# An antibody Fv against a bacterial cold shock domain

The surface covered by the binder lay across the β-strands of a bacterial cold shock domain-containing protein, where exposed aromatic rings were bordered by charged side chains and lysine-bearing loops. The binder was an antibody Fv, which reached this face with all three complementarity-determining regions (CDRs) of its heavy chain (HC) and the third of its light chain (LC).

Target sequence: MAEGTIKRLTDKGFGFIDTGRGEDMFFHMSNIEGARFEDLREGQRVSFEAGEGPKGPRAENVRPL

Starting design: VH: QVQLVQSGAEVKKPGSSVKVSCKASGDLSGIRTYSWVRQAPGQGLEWMGGILEEYDITNYAPKFQDTVTITADKSTNTVYMEMRSLRSEDTAVYYCASTRLRASSIGKFDPWGQGTLVTVSS VL: QSALTQPASVSGSPGQSITISCTGTSSFDITNKPVSWYQQHPGKAPKLMIFDDSKRPSGVSNRFSGSKSGNTASLTISGLQVEDEADYYCSSADEKTGIVVFGGGTKLTVL

All changes in binding were computed rather than measured, and reflect how a structure prediction model rated the interface it built for each variant. Binder residues are marked HC or LC and numbered sequentially along each chain, not by an antibody scheme. Each design was made from, and compared with, the best so far, termed the reference.

## The heavy chain over the aromatic face

The first design carried HC Ser29Met + HC Leu101Arg. The serine had only grazed target Lys55, while the leucine lay against target Phe14 and Phe16. Predicted binding was stronger, and this design became the reference. HC Met29 settled against target Lys55, whereas HC Arg101 retained only the contact with target Phe16. Methionine may have helped by covering the aliphatic stem of the lysine, although neither replacement was tested alone.

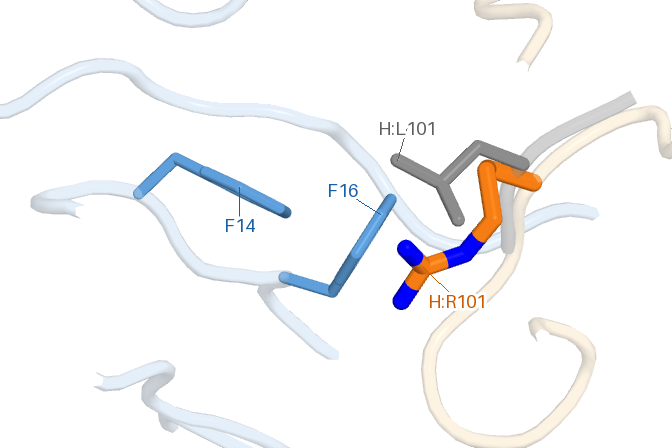
HC Leu101Arg beside target Phe14 and Phe16, with the old side chain in gray, the new one in orange and target residues in blue. Only one of the repeated predictions is pictured each time, with dashes for its possible hydrogen bonds; the discussion ignores those that don't recur across predictions.

In HC Leu28Pro + HC Tyr55Phe, the leucine had marginal contact with target Lys55, and the tyrosine rested on target Phe26 and His28. The pair was predicted to weaken binding greatly. No reliable pose emerged, so a proline-induced distortion of CDR-H1 and the loss of the tyrosine hydroxyl both remained possible causes.

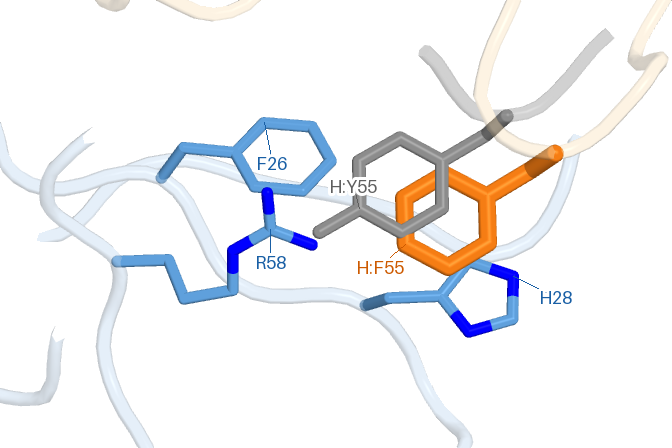
HC Tyr55Phe with target Phe26, His28 and Arg58.

HC Ile31Met + HC Tyr55Trp altered the same tyrosine and an isoleucine that touched target Phe26 and Arg58. This design was a poorer predicted binder. Both new side chains kept their predecessors' partners, and the contacts did not explain the decline.

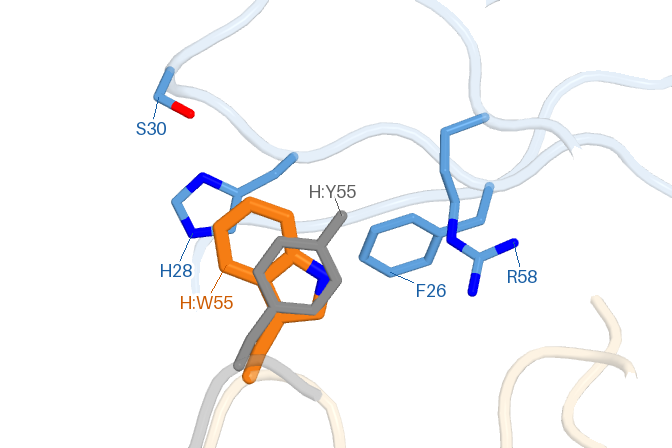
HC Tyr55Trp among target Phe26, His28, Ser30 and Arg58.

## CDR-H3 at the edge of the sheet

HC Ala103Thr + LC Glu95Asn involved both chains. The alanine nestled against target Lys7 and Phe16, with backbone hydrogen bonds to target Arg8 and Asp24, and the glutamate lay along that same arginine. Predicted binding was much weaker. LC Asn95 still reached target Arg8, but HC Thr103 only skimmed target Phe16 and Asp24, suggesting that a branched side chain could not sit as closely as a methyl group. Either replacement could have caused the decline.

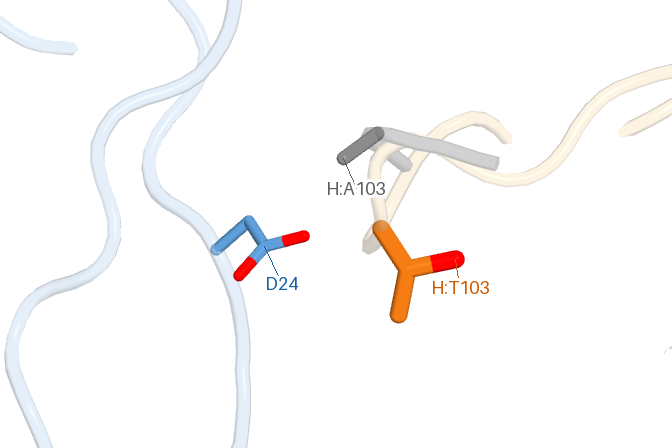
HC Ala103Thr near target Asp24, with the old binder superposed on the new pose.

The threonine recurred in HC Arg102Asn + HC Ala103Thr, where the arginine had formed a salt bridge with target Glu23. Predicted binding was essentially unchanged, and the reference was retained. HC Thr103 again made little contact, but HC Asn102 hydrogen-bonded to target Glu23 and, backbone to backbone, to target Asp24. Either these bonds offset a cost of the threonine, or LC Glu95Asn accounted for much of the preceding loss.

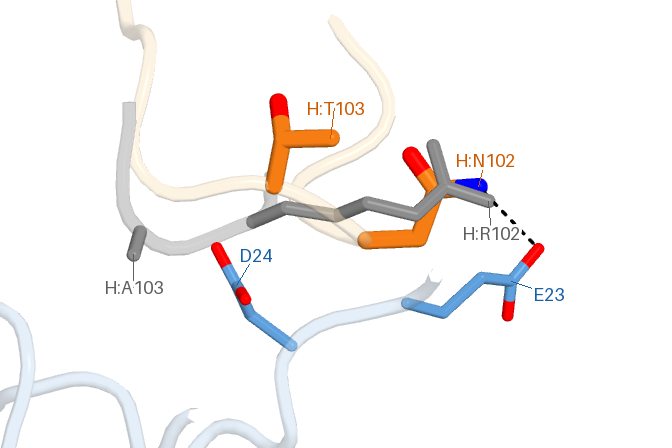
HC Arg102Asn + HC Ala103Thr beside target Glu23 and Asp24, with the old binder superposed on the new pose.

HC Leu28Glu + HC Ala103Asn replaced the leucine at the fringe of target Lys55 and the alanine against target Lys7 and Phe16. The design was predicted to bind more weakly. HC Glu28 found no lasting partner, HC Met29 left target Lys55, and HC Asn103 merely brushed target Phe16 and Asp24. A looser fit of either loop could have been responsible.

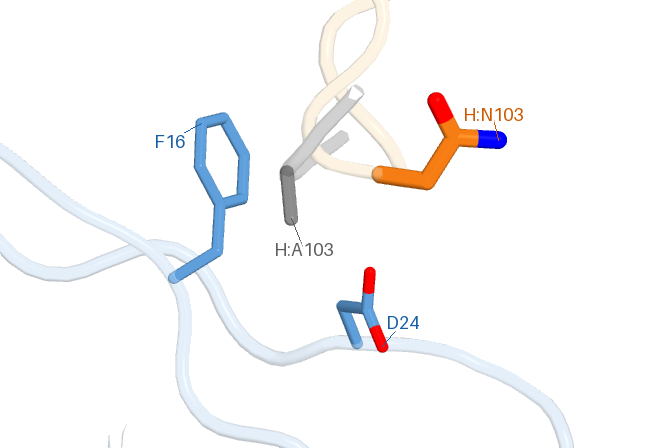
HC Ala103Asn near target Phe16 and Asp24, with the old binder superposed on the new pose.

Adjacent arginines were exchanged in HC Arg101Lys + HC Arg102Tyr, the first having covered target Phe16 and the second having paired with target Glu23. A large loss of binding was predicted. The lysine made no persistent contact, the tyrosine touched the glutamate without a salt bridge, and HC Ala103 lost its backbone hydrogen bonds. The replacements therefore seemed to have unseated the neighbouring backbone as well.

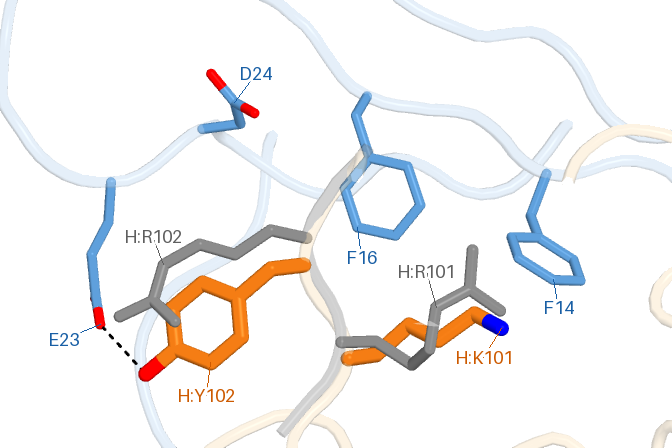
HC Arg101Lys + HC Arg102Tyr with target Phe14, Phe16, Glu23 and Asp24.

## Around target Lys55 and Arg58

HC Gly30Trp + HC Arg101Met replaced a glycine whose backbone bonded to that of target Lys55, together with the arginine on target Phe16. The result was a far poorer predicted binder. HC Trp30 kept the bond and reached target Pro57, and HC Met101 spread over target Phe14, Phe16 and Phe26. However, target Lys55 lost its packing with HC Met29 and its salt bridge with HC Glu53. Rearranging CDR-H1 around a bulky residue may have cost more than the added contacts returned.

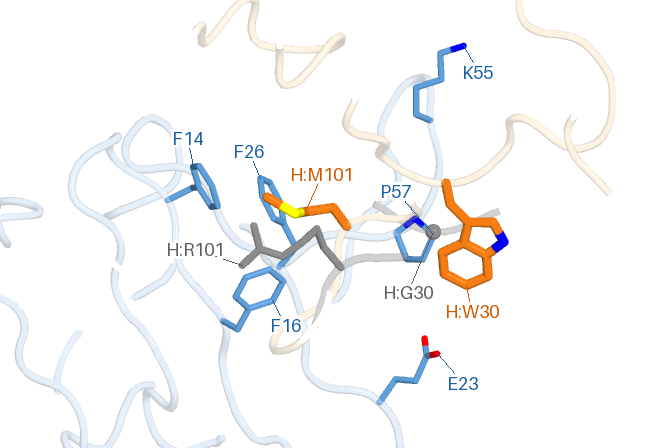
HC Gly30Trp + HC Arg101Met with target Phe14, Phe16, Phe26, Lys55 and Pro57.

In HC Glu54Asp + HC Tyr55Phe, the glutamate had lain against target Pro54 and paired with target Arg58, next to the tyrosine on target Phe26 and His28. These conservative replacements were predicted to weaken binding. The phenylalanine preserved the ring contacts, and the aspartate formed salt bridges with target Lys55 and Arg58 but no longer touched the proline. HC Ile31 also parted from target Arg58, so charge pairing perhaps could not make up for lost packing.

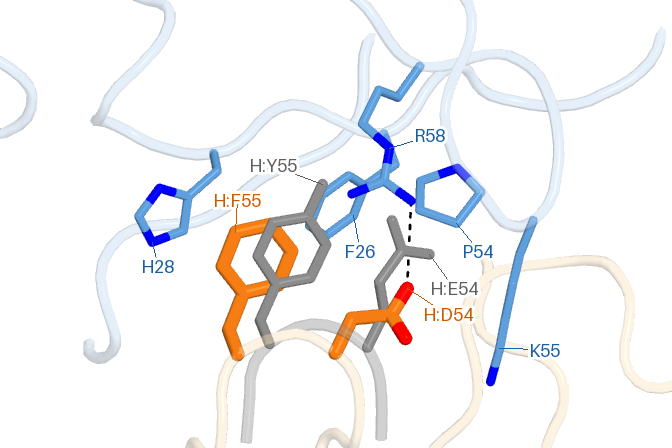
HC Glu54Asp + HC Tyr55Phe with target Phe26, His28, Pro54, Lys55 and Arg58.

## CDR-L3 and target Arg8

HC Thr58Gln + LC Glu95Trp changed a threonine with a backbone hydrogen bond to target Lys12 and the glutamate alongside target Arg8. This design was predicted to bind more tightly, and both replacements were carried into the new reference. LC Trp95 lay against target Arg8, HC Gln58 made only slight contact with target Lys12, and HC Tyr55 regained a hydrogen bond to target Arg58 seen in the starting design. An indole offers arginine a broad face for cation–π interaction, a plausible but unisolated source of the gain.

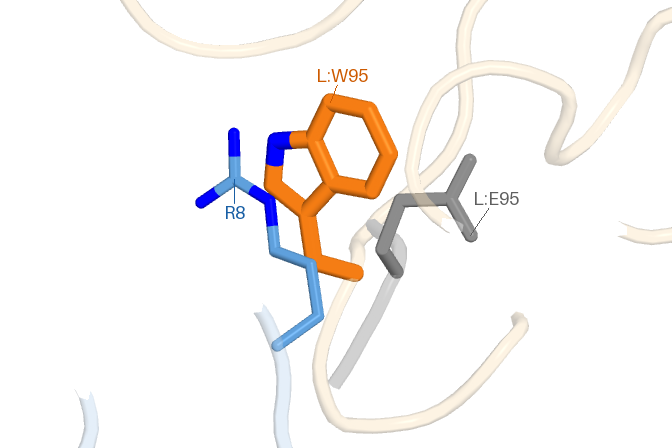
LC Glu95Trp beside target Arg8.

HC Met29Ser + LC Trp95Asp then removed the methionine on target Lys55 and the tryptophan on target Arg8. Predicted binding fell steeply, and the complex could not be modelled with confidence. Both new side chains were short and polar, so lost packing at either site was a reasonable inference, despite the aspartate's complementary charge.

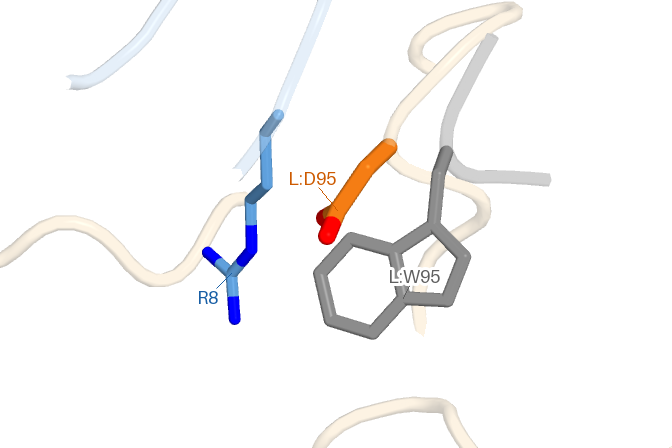
LC Trp95Asp beside target Arg8.

## CDR-H2 and its neighbours

HC Glu54Gln + HC Tyr55Trp altered the glutamate on target Pro54 and the tyrosine on target Phe26 and His28, each of which also bonded to target Arg58. The design was predicted to bind far more weakly. Its placement was uncertain, but removing both the negative charge and the hydroxyl probably left the arginine poorly partnered.

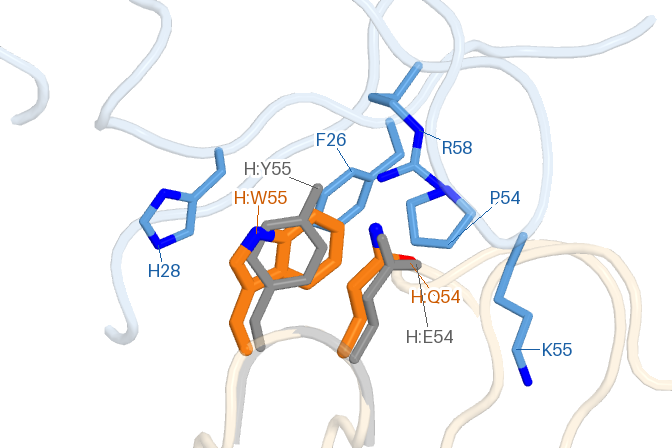
HC Glu54Gln + HC Tyr55Trp superposed on the reference pose, with target Phe26, His28, Pro54 and Arg58.

With HC Tyr55Thr + HC Gln58Leu, that tyrosine was replaced along with the glutamine that grazed target Lys12. Binding was predicted to be much weaker, and no dependable structure resulted. Threonine was presumably too short to span the surface that the ring had covered, although the leucine may have contributed.

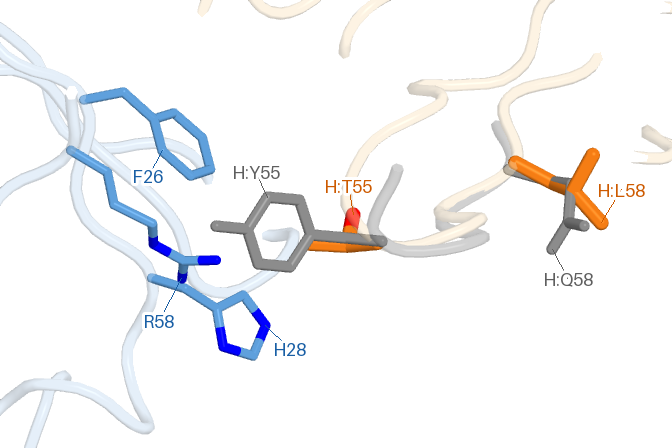
HC Tyr55Thr + HC Gln58Leu with target Phe26, His28 and Arg58.

HC Leu52Ile + HC Tyr55Arg changed two residues that shared target Phe26, the leucine also touching target Phe14. This was a much poorer predicted binder, with no trustworthy contacts to inspect. The new arginine may have been repelled by target Arg58, and the β-branched isoleucine may have fitted the rings less well.

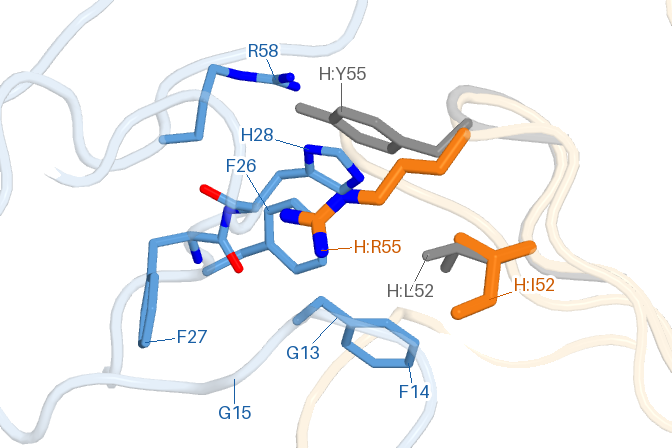
HC Leu52Ile + HC Tyr55Arg superposed on the reference pose, with target Phe14, Phe26, His28 and Arg58.

HC Tyr55Leu + HC Ile57Trp took the ring from the site beside target His28 and introduced one where isoleucine had lain by target Lys12. Together they were predicted to weaken binding severely, leaving the pose unresolved. Hydrophobicity alone may not have substituted for tyrosine, or the tryptophan may have crowded the target loop.

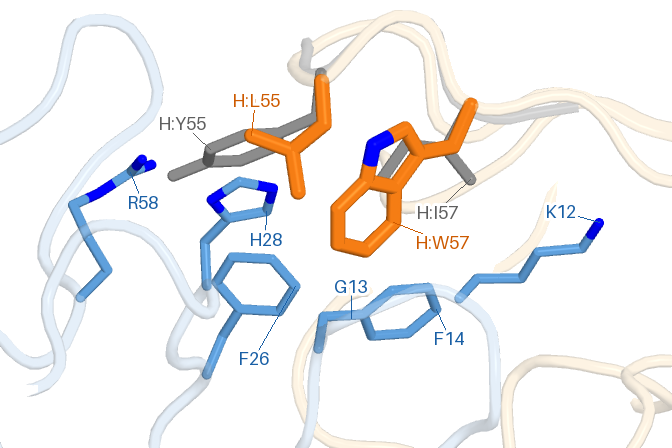
HC Tyr55Leu + HC Ile57Trp superposed on the reference pose, with target Lys12, Phe14, Phe26 and His28.

In HC Glu54Arg + HC Ser104Thr, the glutamate had paired with target Arg58, while the serine scarcely reached target Asp24. Predicted binding was far weaker. The model could not place this Fv reliably, but reversing a charge beside target Lys55 and Arg58 seemed a likelier cause than adding a methyl group.

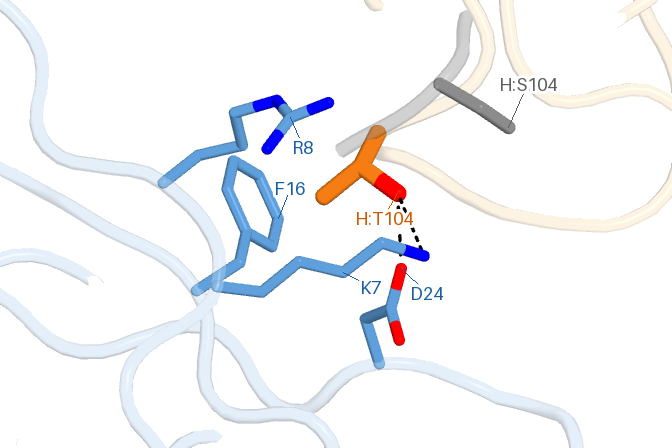
HC Ser104Thr with target Lys7, Arg8, Phe16 and Asp24.

## Where CDR-H3 meets CDR-L3

HC Arg101Leu + LC Gly98Val returned the arginine on target Phe16 to the original leucine and replaced a glycine that had no regular partner on the target. The pair was predicted to strengthen binding, and this design became the reference. HC Leu101 covered target Phe14 and Phe16, LC Val98 reached target Thr10, and HC Asn59 hydrogen-bonded to target Lys12. These gains apparently outweighed the loss of the salt bridge between HC Arg102 and target Glu23. The reversal also cast doubt on whether arginine had helped the first design.

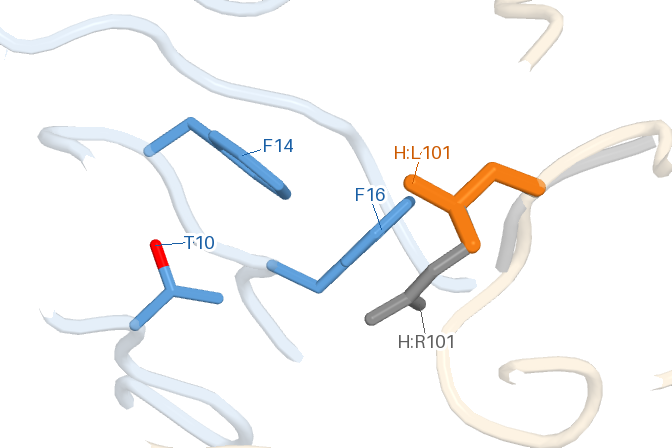
HC Arg101Leu with target Thr10, Phe14 and Phe16.

HC Ala103Gln + LC Thr97Tyr enlarged the alanine enclosed by target Lys7, Phe16 and Asp24, and a threonine at the margin of target Asp11 and Lys12. Weaker binding was predicted. HC Gln103 traded the alanine's contacts for a hydrogen bond to the backbone of target Gly22, and LC Tyr97 hardly engaged the target. HC Leu101 also lost target Phe14, suggesting that CDR-H3 had shifted to accommodate the longer side chain.

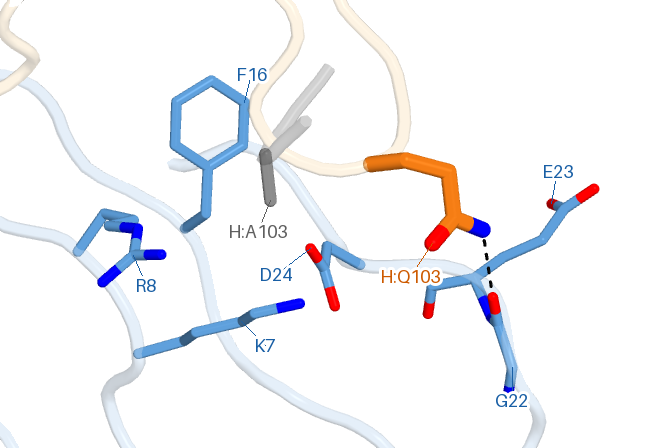
HC Ala103Gln with target Lys7, Phe16, Gly22 and Asp24.

## What the target surface favored

The best design combined HC Ser29Met + HC Thr58Gln + LC Glu95Trp + LC Gly98Val, with HC Leu101 restored. It had a confidently modelled interface and was predicted to bind far more tightly than the starting Fv.

Final design: VH: QVQLVQSGAEVKKPGSSVKVSCKASGDLMGIRTYSWVRQAPGQGLEWMGGILEEYDIQNYAPKFQDTVTITADKSTNTVYMEMRSLRSEDTAVYYCASTRLRASSIGKFDPWGQGTLVTVSS VL: QSALTQPASVSGSPGQSITISCTGTSSFDITNKPVSWYQQHPGKAPKLMIFDDSKRPSGVSNRFSGSKSGNTASLTISGLQVEDEADYYCSSADWKTVIVVFGGGTKLTVL

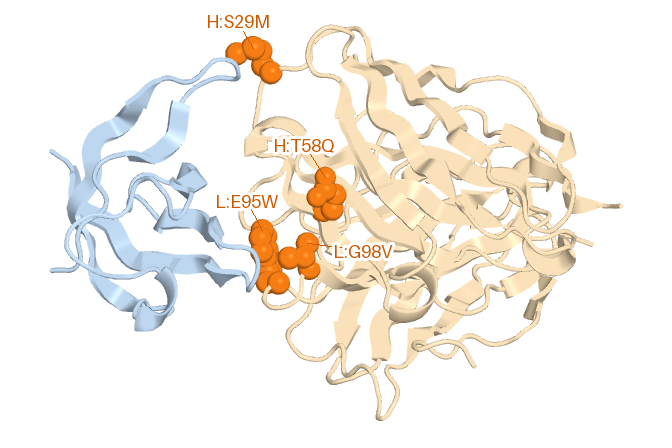
The final complex, with the target in pale blue, the binder in pale orange and side chains that differ from the start as orange spheres.

The predictions favored a nonpolar cover for target Phe14, Phe16 and Phe26, supplied by HC Ile31, HC Leu52, HC Tyr55 and HC Leu101. Around it, they favored side chains able to pack against polar target residues: HC Met29 on Lys55, LC Trp95 on Arg8 and LC Val98 on Thr10. The acidic HC Glu53 and HC Glu54 matched target Lys55 and Arg58, while the small HC Gly30 and HC Ala103 sat where backbone hydrogen bonds joined the proteins.

Because replacements came in pairs, preferences at single positions remained inferences. The most consistent was for tyrosine at HC 55, with both its ring and its hydroxyl, since every design that replaced it was a poorer predicted binder. The predictions also argued against shortening, neutralizing or reversing HC Glu54, against bulk at HC 30, and against short polar residues at LC 95. Larger residues at HC 103 consistently lost the alanine's close fit, and at best left predicted binding unchanged.